The target is a lysozyme from Suberitida, and the sequence shown may be a single domain of it.

Target sequence: MATKPSGPISAKLFHAIMMVESSGDVDAVGDQGKSIGAYQIQEPYWRDATDFKSELTANGETWQDCKGTGSLTYSEKVMQAYMERYATKSRLGHDPKDEDLARIHNGGPNGYKNPNTVQYWVKVKKYL

Starting nanobody (VHH), numbered sequentially along the chain: EVQLVESGGGLVQAGGSLRLSCVASGIVSSLNGMAWYRQPPGNERDWVATIIGDRTFYADSVKGRFTVSRDNAKNTLYLQMNSLEPEDTATYYCWDLKRNIWGQGTLVTVSS

Folding the sequences together gives this model.
Amino acid sequence: MATKPSGPISAKLFHAIMMVESSGDVDAVGDQGKSIGAYQIQEPYWRDATDFKSELTANGETWQDCKGTGSLTYSEKVMQAYMERYATKSRLGHDPKDEDLARIHNGGPNGYKNPNTVQYWVKVKKYL
Amino acid sequence: EVQLVESGGGLVQAGGSLRLSCVASGIVSSLNGMAWYRQPPGNERDWVATIIGDRTFYADSVKGRFTVSRDNAKNTLYLQMNSLEPEDTATYYCWDLKRNIWGQGTLVTVSS
């Protein structure tokens, strides 16, 4: 029995974002060291997520835990928390859709309305 | 110089099962991210499943029926296909994500 995702992002969407960001490379480093892991998470992104959901640092986790062997689960928890914080019905004016989530991942809290994230969504959609 | 070779395809009746294998040969220390795609006759290649580390991902059309797995000791990727439907008829390809290498494919035909 498939279980529902424990947050706004589906397993299918996680896969699509990961393929666009790094092609699945858990050791990827981009943006001159500012983006890490398979999901290319930046430290301010991680901080916003873990400030919102403090359990994500309860075992001494840091931003560096978003890369490396075994980092997918932790990174996905960070991403879910980020979307729980920013991809809300009140901010978006509707229940979050996959497009909103992908564009927020790429462009931050206002990414869903930033025209600069549209091409990112086009790339993500190819993996859905 | 890594090569991927798929096998296990064939003719099977609807409702049946089939297990595909993808063997990596050459200088391979371990498989990393790997995927299965399929190309139905006259159509483009469609994503089926991906495995990276212990994480697996499935297209909605195959979720619950197909299982991807890996045996790193044998450098082999598997696709267990259950409850097959005629719409699953396709040539199935394995893909090494990091090396960007595709196999040559194995044909699966599901008859009604």
């Amino acid at each position: 029995m498939a279980t529902k995702p424990s947050g706004p992002i589906s397993a299918k969407l996680f896969h699509a974002i990961m393929m666009v960001e790094s092609s699945g490379d858990v050791d990827a480093v981009g943006d001159q060291g500012k983006s890490i892991g398979a999901y290319q998470i930046q430290e301010p992104y991680w901080r916003d997520a873990t400030d919102f959901k403090s359990e994500l640092t309860a075992n001494g986790e840091t931003w560096q835990d978003c890369k490396g062997t075994g980092s997918l689960t932790y990174s996905e928890k960070v991403m879910q928390a980020y979307m729980e914080r920013y991809a809300t019905k009140s901010r978006l004016g509707h229940d979050p859709k996959d497009e909103d989530l992908a564009r927020i991942h790429n462009g931050g809290p206002n990414g869903y309305k930033n025209p600069n994230t549209v091409q990112y969504w086009v790339k993500v959609k190819k993996y859905l | 110089e890594v090569q991927l070779v798929e096998s296990g395809g064939g003719l099977v009746q609807a409702g049946g099962s089939l297990r595909l294998s993808c063997v990596a040969s050459g200088i391979v220390s371990s498989l990393n991210g790997m995927a299965w795609y399929r190309q139905p006759p006259g159509n483009e290649r469609d994503w089926v499943a991906t495995i990276i580390g212990d994480r697996t991902f499935y297209a909605d059309s195959v979720k619950g029926r197909f299982t991807v797995s890996r045996d790193n000791a044998k450098n082999t990727l598997y696709l267990q296909m259950n409850s097959l439907e005629p719409e699953d008829t396709a040539t199935y390809y394995c893909w090494d994500l990091k090396r960007n290498i595709w196999g040559q494919g194995t044909l699966v035909t599901v008859s009604s």

All structures and outcomes here are computed, so each change in binding is a prediction and not a measurement.

## Mutant 1: T50->N

With T50->N in CDR2, predicted affinity falls relative to the starting design, which remains the current lead. The binder's T50 hydrogen-bonds to the target's helical H15 and rests against it. Asparagine can also form hydrogen bonds, but the mutant cannot be placed reliably on the target, so the shape of the polar side chain may matter.

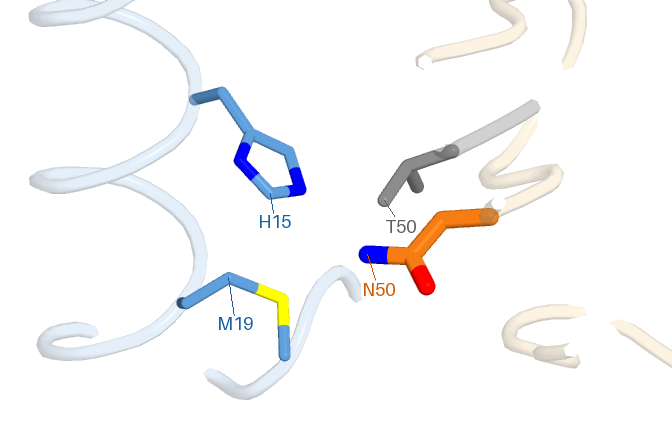
T50->N beside target H15 and M19, with the old side chain in gray, the new one in orange and target residues in blue. Throughout, dashed lines are the polar contacts of just the one model drawn; the discussion ignores those that don't recur across predictions.

## Mutant 2: L97->F

The CDR3 mutation L97->F has a negative predicted effect. In the current lead, L97 makes a nonpolar contact with target M19, whereas the mutant's position on the target is uncertain. Phenylalanine is hydrophobic too, but its rigid ring probably fits here less easily than an aliphatic chain.

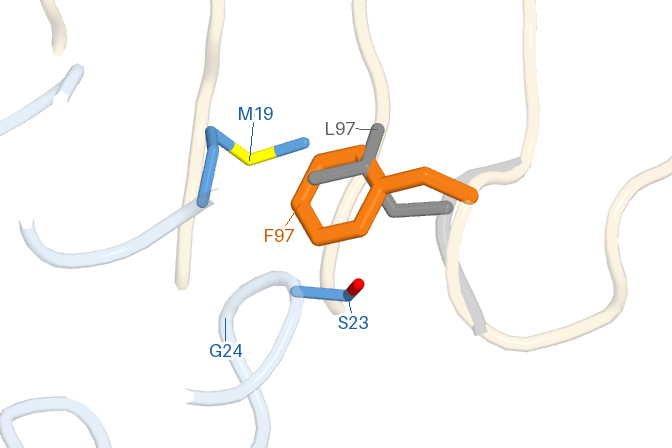
L97->F near target M19, S23 and G24, with the mutant laid onto the earlier design's pose.

## Mutant 3: I52->E

I52->E, in CDR2, makes the nanobody much less likely to bind, by the model. I52 lies against target M18, G24 and L72, a largely nonpolar patch where helices meet a loop. No dependable arrangement emerges with glutamate, plausibly because its charge would lose contact with water without gaining a partner.

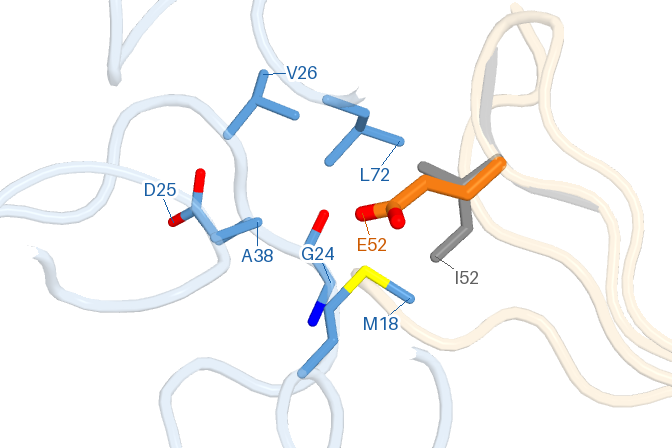
I52->E near target M18, G24, V26 and L72, with the mutant overlaid on the earlier design's pose.

## Mutant 4: T50->H

For T50->H, predicted affinity falls. Threonine's hydrogen bond and close fit to target H15 give way to an uncertain complex. An imidazole can donate or accept a hydrogen bond, but it may be too bulky to do so in the space threonine occupies.

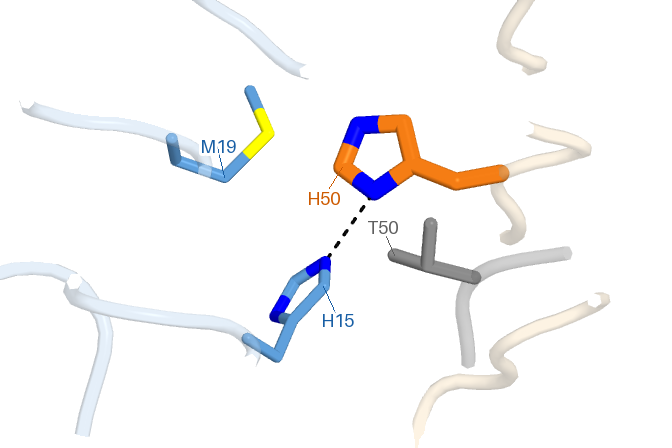
T50->H shown with target H15 and M19.

## Mutant 5: L97->Y

The predicted effect of L97->Y is strongly negative. Leucine's contact with target M19 has no clear counterpart, because the mutant's placement is unreliable. As with phenylalanine, the ring is a likely obstacle, and the added hydroxyl may be a further burden beside a nonpolar side chain.

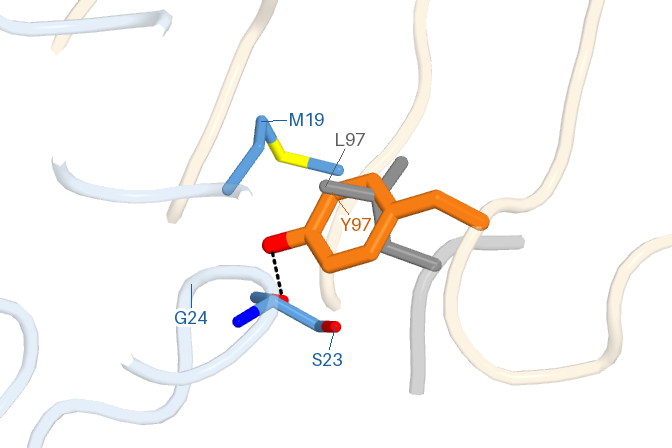
L97->Y alongside target M19, S23 and G24.

## Mutant 6: T50->Q

A nanobody carrying T50->Q is less likely to bind, by the model. Its orientation on the target is unresolved. Glutamine holds its polar group farther from the backbone than threonine does, which may put it in the wrong place to bond with target H15.

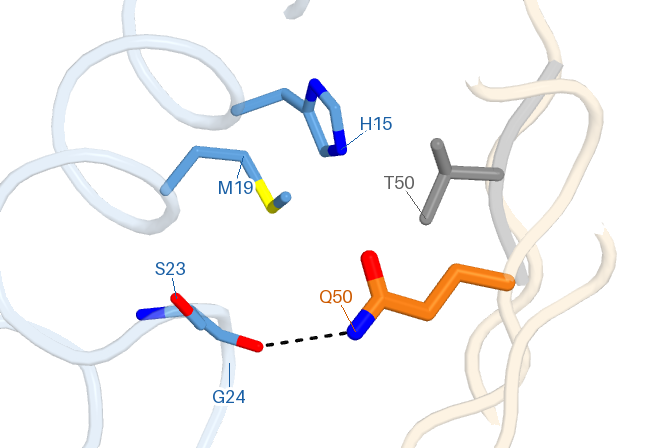
T50->Q with target H15, M19, S23 and G24.

## Mutant 7: T50->L

On introducing T50->L, predicted affinity falls sharply. Leucine is larger than threonine and has no side-chain group that could keep the hydrogen bond to target H15. The mutant finds no well-defined position, suggesting that nonpolar bulk cannot replace that interaction.

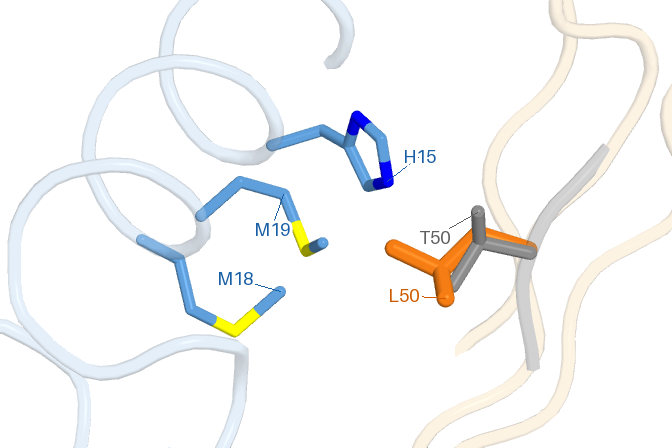
T50->L near target H15, M18 and M19, with the mutant superimposed on the earlier design's pose.

## Mutant 8: F57->M

F57->M, in CDR2, has a positive predicted effect, and this mutant becomes the current lead. F57 rests on target H15 and M18, while M57 contacts F14 and H15 of the same helix. The binder's framework also engages more: Y37 gains a hydrogen bond to target H15, and W47 gains contacts with target A11 and K12. Replacing a rigid ring with a flexible nonpolar chain may let the helix settle more closely against the framework.

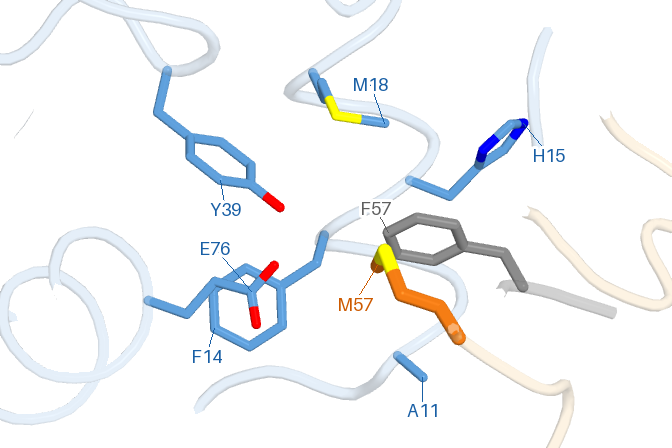
F57->M among target A11, F14, H15, M18, Y39 and E76.

## Mutant 9: T50->I

With T50->I, the nanobody is far less likely to bind than the current lead, by the model. Isoleucine keeps threonine's branching but replaces its hydroxyl with an ethyl group. The complex is no longer modelled with confidence, consistent with a need for a compact hydrogen-bonding partner for target H15.

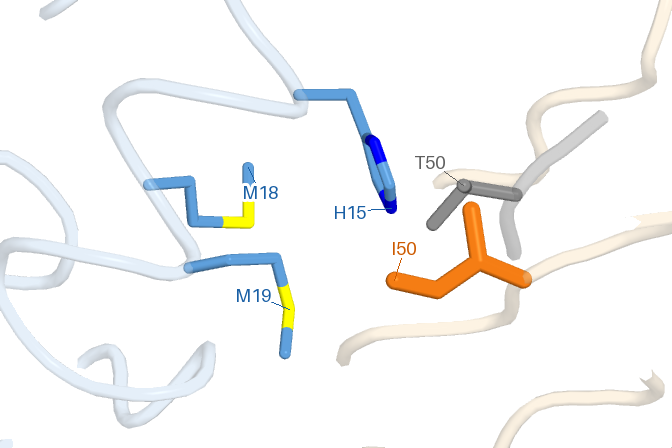
T50->I beside target H15, M18 and M19.

## Mutant 10: L97->A

L97->A makes predicted affinity fall. Where leucine sits firmly against target M19, alanine only grazes M19 and the loop residue S23. The binder's T50 also loses its close packing with target H15. A methyl group seems too short to fill this part of the interface.

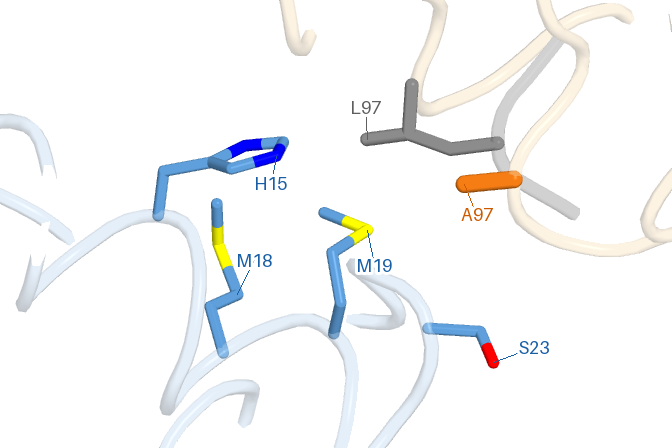
L97->A with target H15, M18, M19 and S23.

## Mutant 11: L97->N

For L97->N, the predicted effect is large and negative. Asparagine is close to leucine in size but presents a polar amide where leucine meets target M19. The mutant cannot be positioned with any certainty, which suggests that this site needs nonpolar character as well as volume.

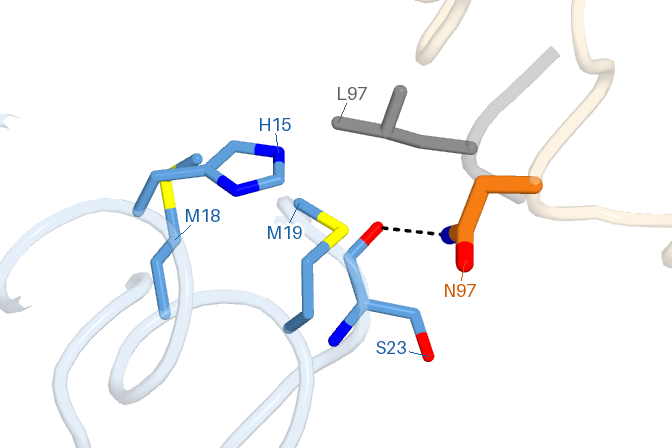
L97->N near target H15, M18, M19 and S23.

## Mutant 12: N100->Q

With N100->Q in CDR3, predicted affinity rises, and the mutation joins F57->M in the current lead. N100 has no persistent contact with the target, whereas Q100 hydrogen-bonds to target S23. The extra methylene probably brings the amide within reach of that loop.

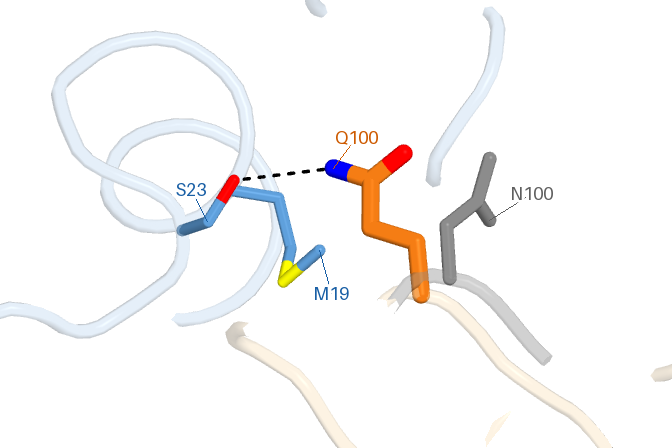
N100->Q beside target M19 and S23.

## Mutant 13: L97->M

The L97->M mutant is more likely to bind, by the model, and takes over as the current lead. At this stage L97 contacts target M19 and S23; methionine keeps both and also reaches target H15. Its unbranched, flexible chain appears to supply the nonpolar reach that alanine and asparagine lack, without the rigid bulk of an aromatic ring.

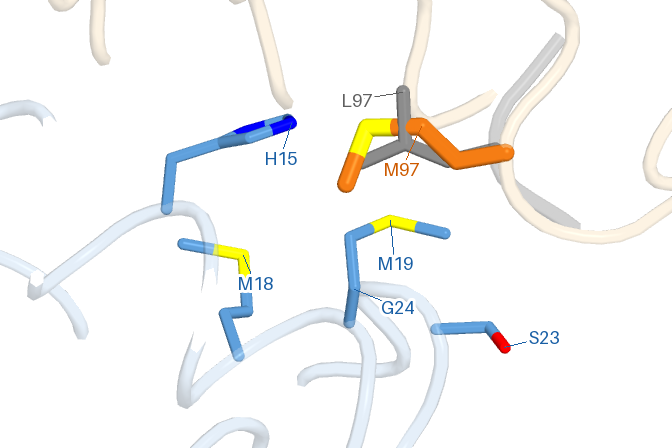
L97->M among target H15, M18, M19, S23 and G24.

## Mutant 14: T50->S

T50->S brings a steep fall in predicted affinity. In the current lead, T50 still hydrogen-bonds to target H15, and serine keeps the hydroxyl, yet the mutant has no trustworthy placement. The hydrogen bond alone does not explain this. Threonine's methyl group may orient the hydroxyl or fill a small space, so that both groups are needed together.

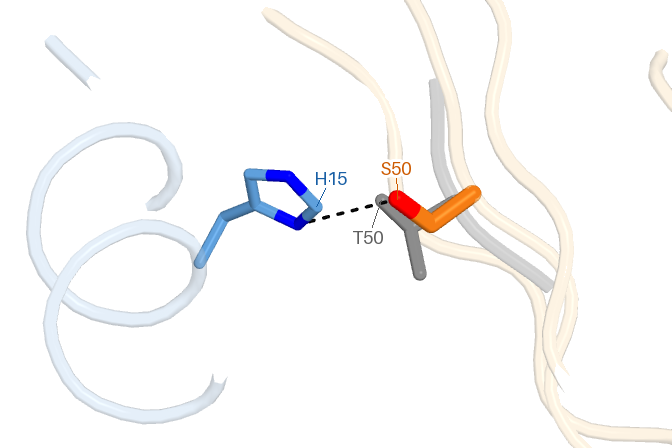
T50->S next to target H15.

## Mutant 15: R55->K

After R55->K in CDR2, predicted affinity is essentially unchanged, and the current lead keeps R55. Both side chains lie against target L72 and form a salt bridge with target E76, although in the mutant the binder's I52 loses contact with target G24. Either long, positively charged residue seems to suit this helix.

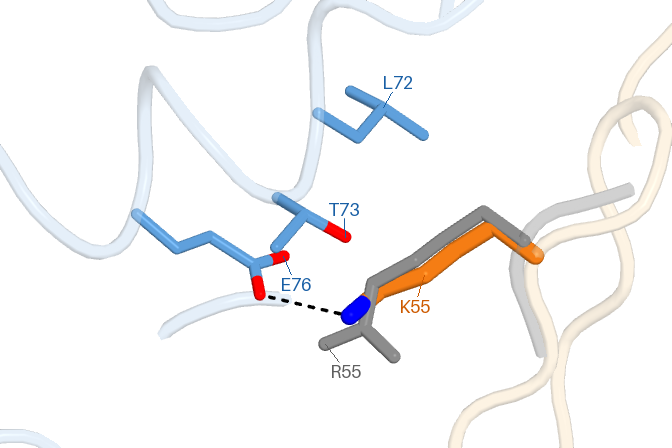
R55->K with target L72, T73 and E76.

## Mutant 16: K98->T

The predicted effect of K98->T, in CDR3, is negative, so K98 stays. Lysine and threonine each make only glancing contact with target S23, and the contacts do not account for the difference. One possibility is that lysine's charge is useful near target D25, which it touches in the starting design.

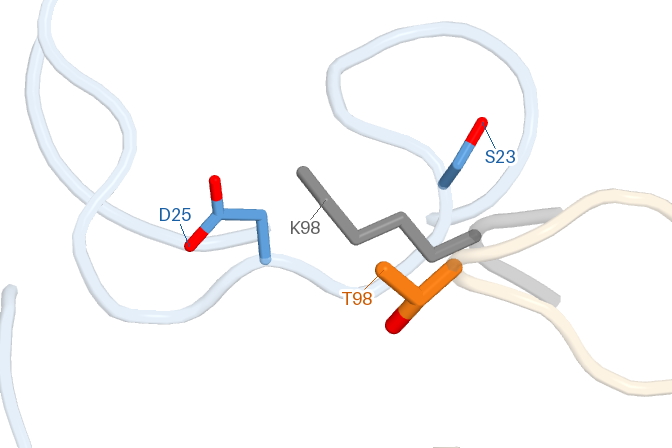
K98->T near target S23 and D25.

## Mutant 17: M57->Q

M57->Q leaves the nanobody much less likely to bind, by the model. In the current lead, M57 contacts target A11, F14 and H15; glutamine keeps only H15, and the binder shifts. Its Y37 loses the hydrogen bond to target H15, and its W47 leaves target A11 and K12 for Y127. A salt bridge from binder D60 to target K12 and a contact from binder M97 to target G24 appear but do not compensate. Since glutamine resembles methionine in length and flexibility, its polarity is the likely cause.

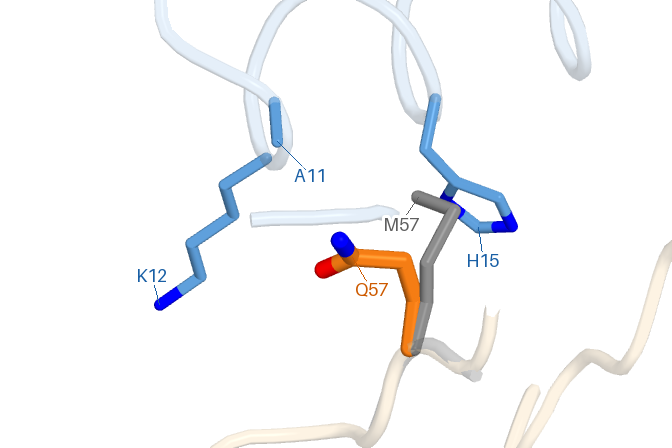
M57->Q near target A11, K12 and H15, with the old binder laid onto the new pose.

## Mutant 18: I52->V

With I52->V, predicted affinity rises, and the mutation is carried into the current lead. I52 contacts target M18, G24 and L72, while valine retains only L72, and the binder's M57 loses its contact with target F14. These losses do not explain the gain. A smaller side chain may ease crowding while keeping the site nonpolar, as glutamate does not.

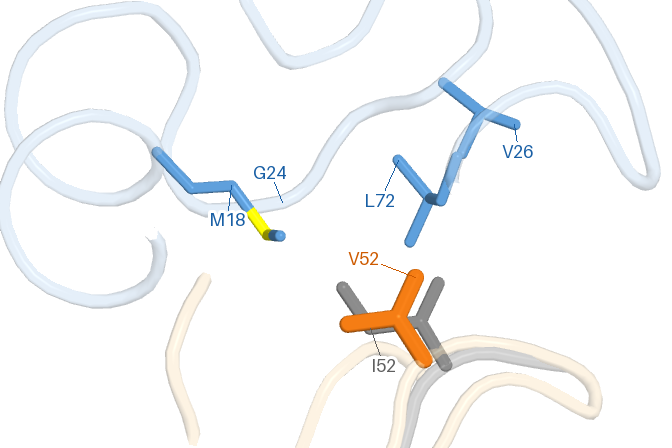
I52->V among target M18, G24, V26 and L72.

## Mutant 19: A35->Q

A35->Q, in CDR1, has a strongly negative predicted effect and is not kept. A35 only brushes target H15, and with glutamine no reliable complex is obtained. A long side chain here probably crowds H15 or the binder residues that surround it.

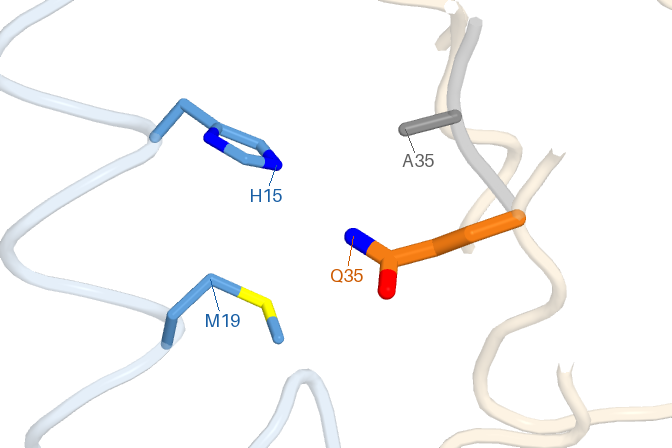
A35->Q beside target H15 and M19.

## Final design

The best design overall is mutant 18, which carries I52->V, F57->M, L97->M and N100->Q. By the model, it is far more likely to bind than the starting nanobody, and its interface is predicted with confidence.

Final sequence: EVQLVESGGGLVQAGGSLRLSCVASGIVSSLNGMAWYRQPPGNERDWVATIVGDRTMYADSVKGRFTVSRDNAKNTLYLQMNSLEPEDTATYYCWDMKRQIWGQGTLVTVSS

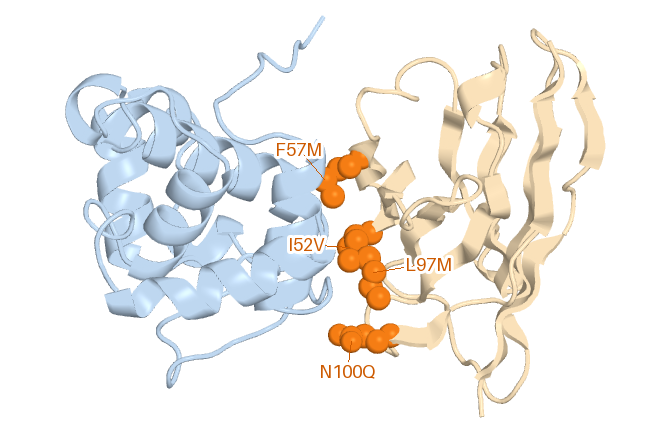
The final complex, with the target in pale blue, the binder in pale orange and the side chains that differ from the start as orange spheres.

The predictions favor a binder built around target H15 and its helix. The binder's Y37 and T50 hydrogen-bond to H15, while W47, T50 and M57 fit against it, and W47 extends to target A11 and K12. Threonine is preferred at position 50 over every replacement tried, whether smaller, larger, polar or nonpolar. At nearby position 35, the small alanine is favored over glutamine.

On either side of this center, the predictions favor flexible nonpolar side chains. Methionine does best at position 57 and at position 97, where it finally contacts target M18, M19 and S23, with the binder's W95 also covering M19. Target L72 is best met by a compact hydrophobic valine at position 52, along with arginine or lysine at position 55, which also pairs with target E76. Lysine is preferred to threonine at position 98, and glutamine to asparagine at position 100, although the Q100 hydrogen bond to target S23 is not among the final modelled contacts.

By these predictions, the things to avoid are aromatic rings or polar amides at positions 57 and 97, too short a side chain at 97, a negative charge at 52, and changes that crowd target H15 or disturb its pairing with the binder's T50.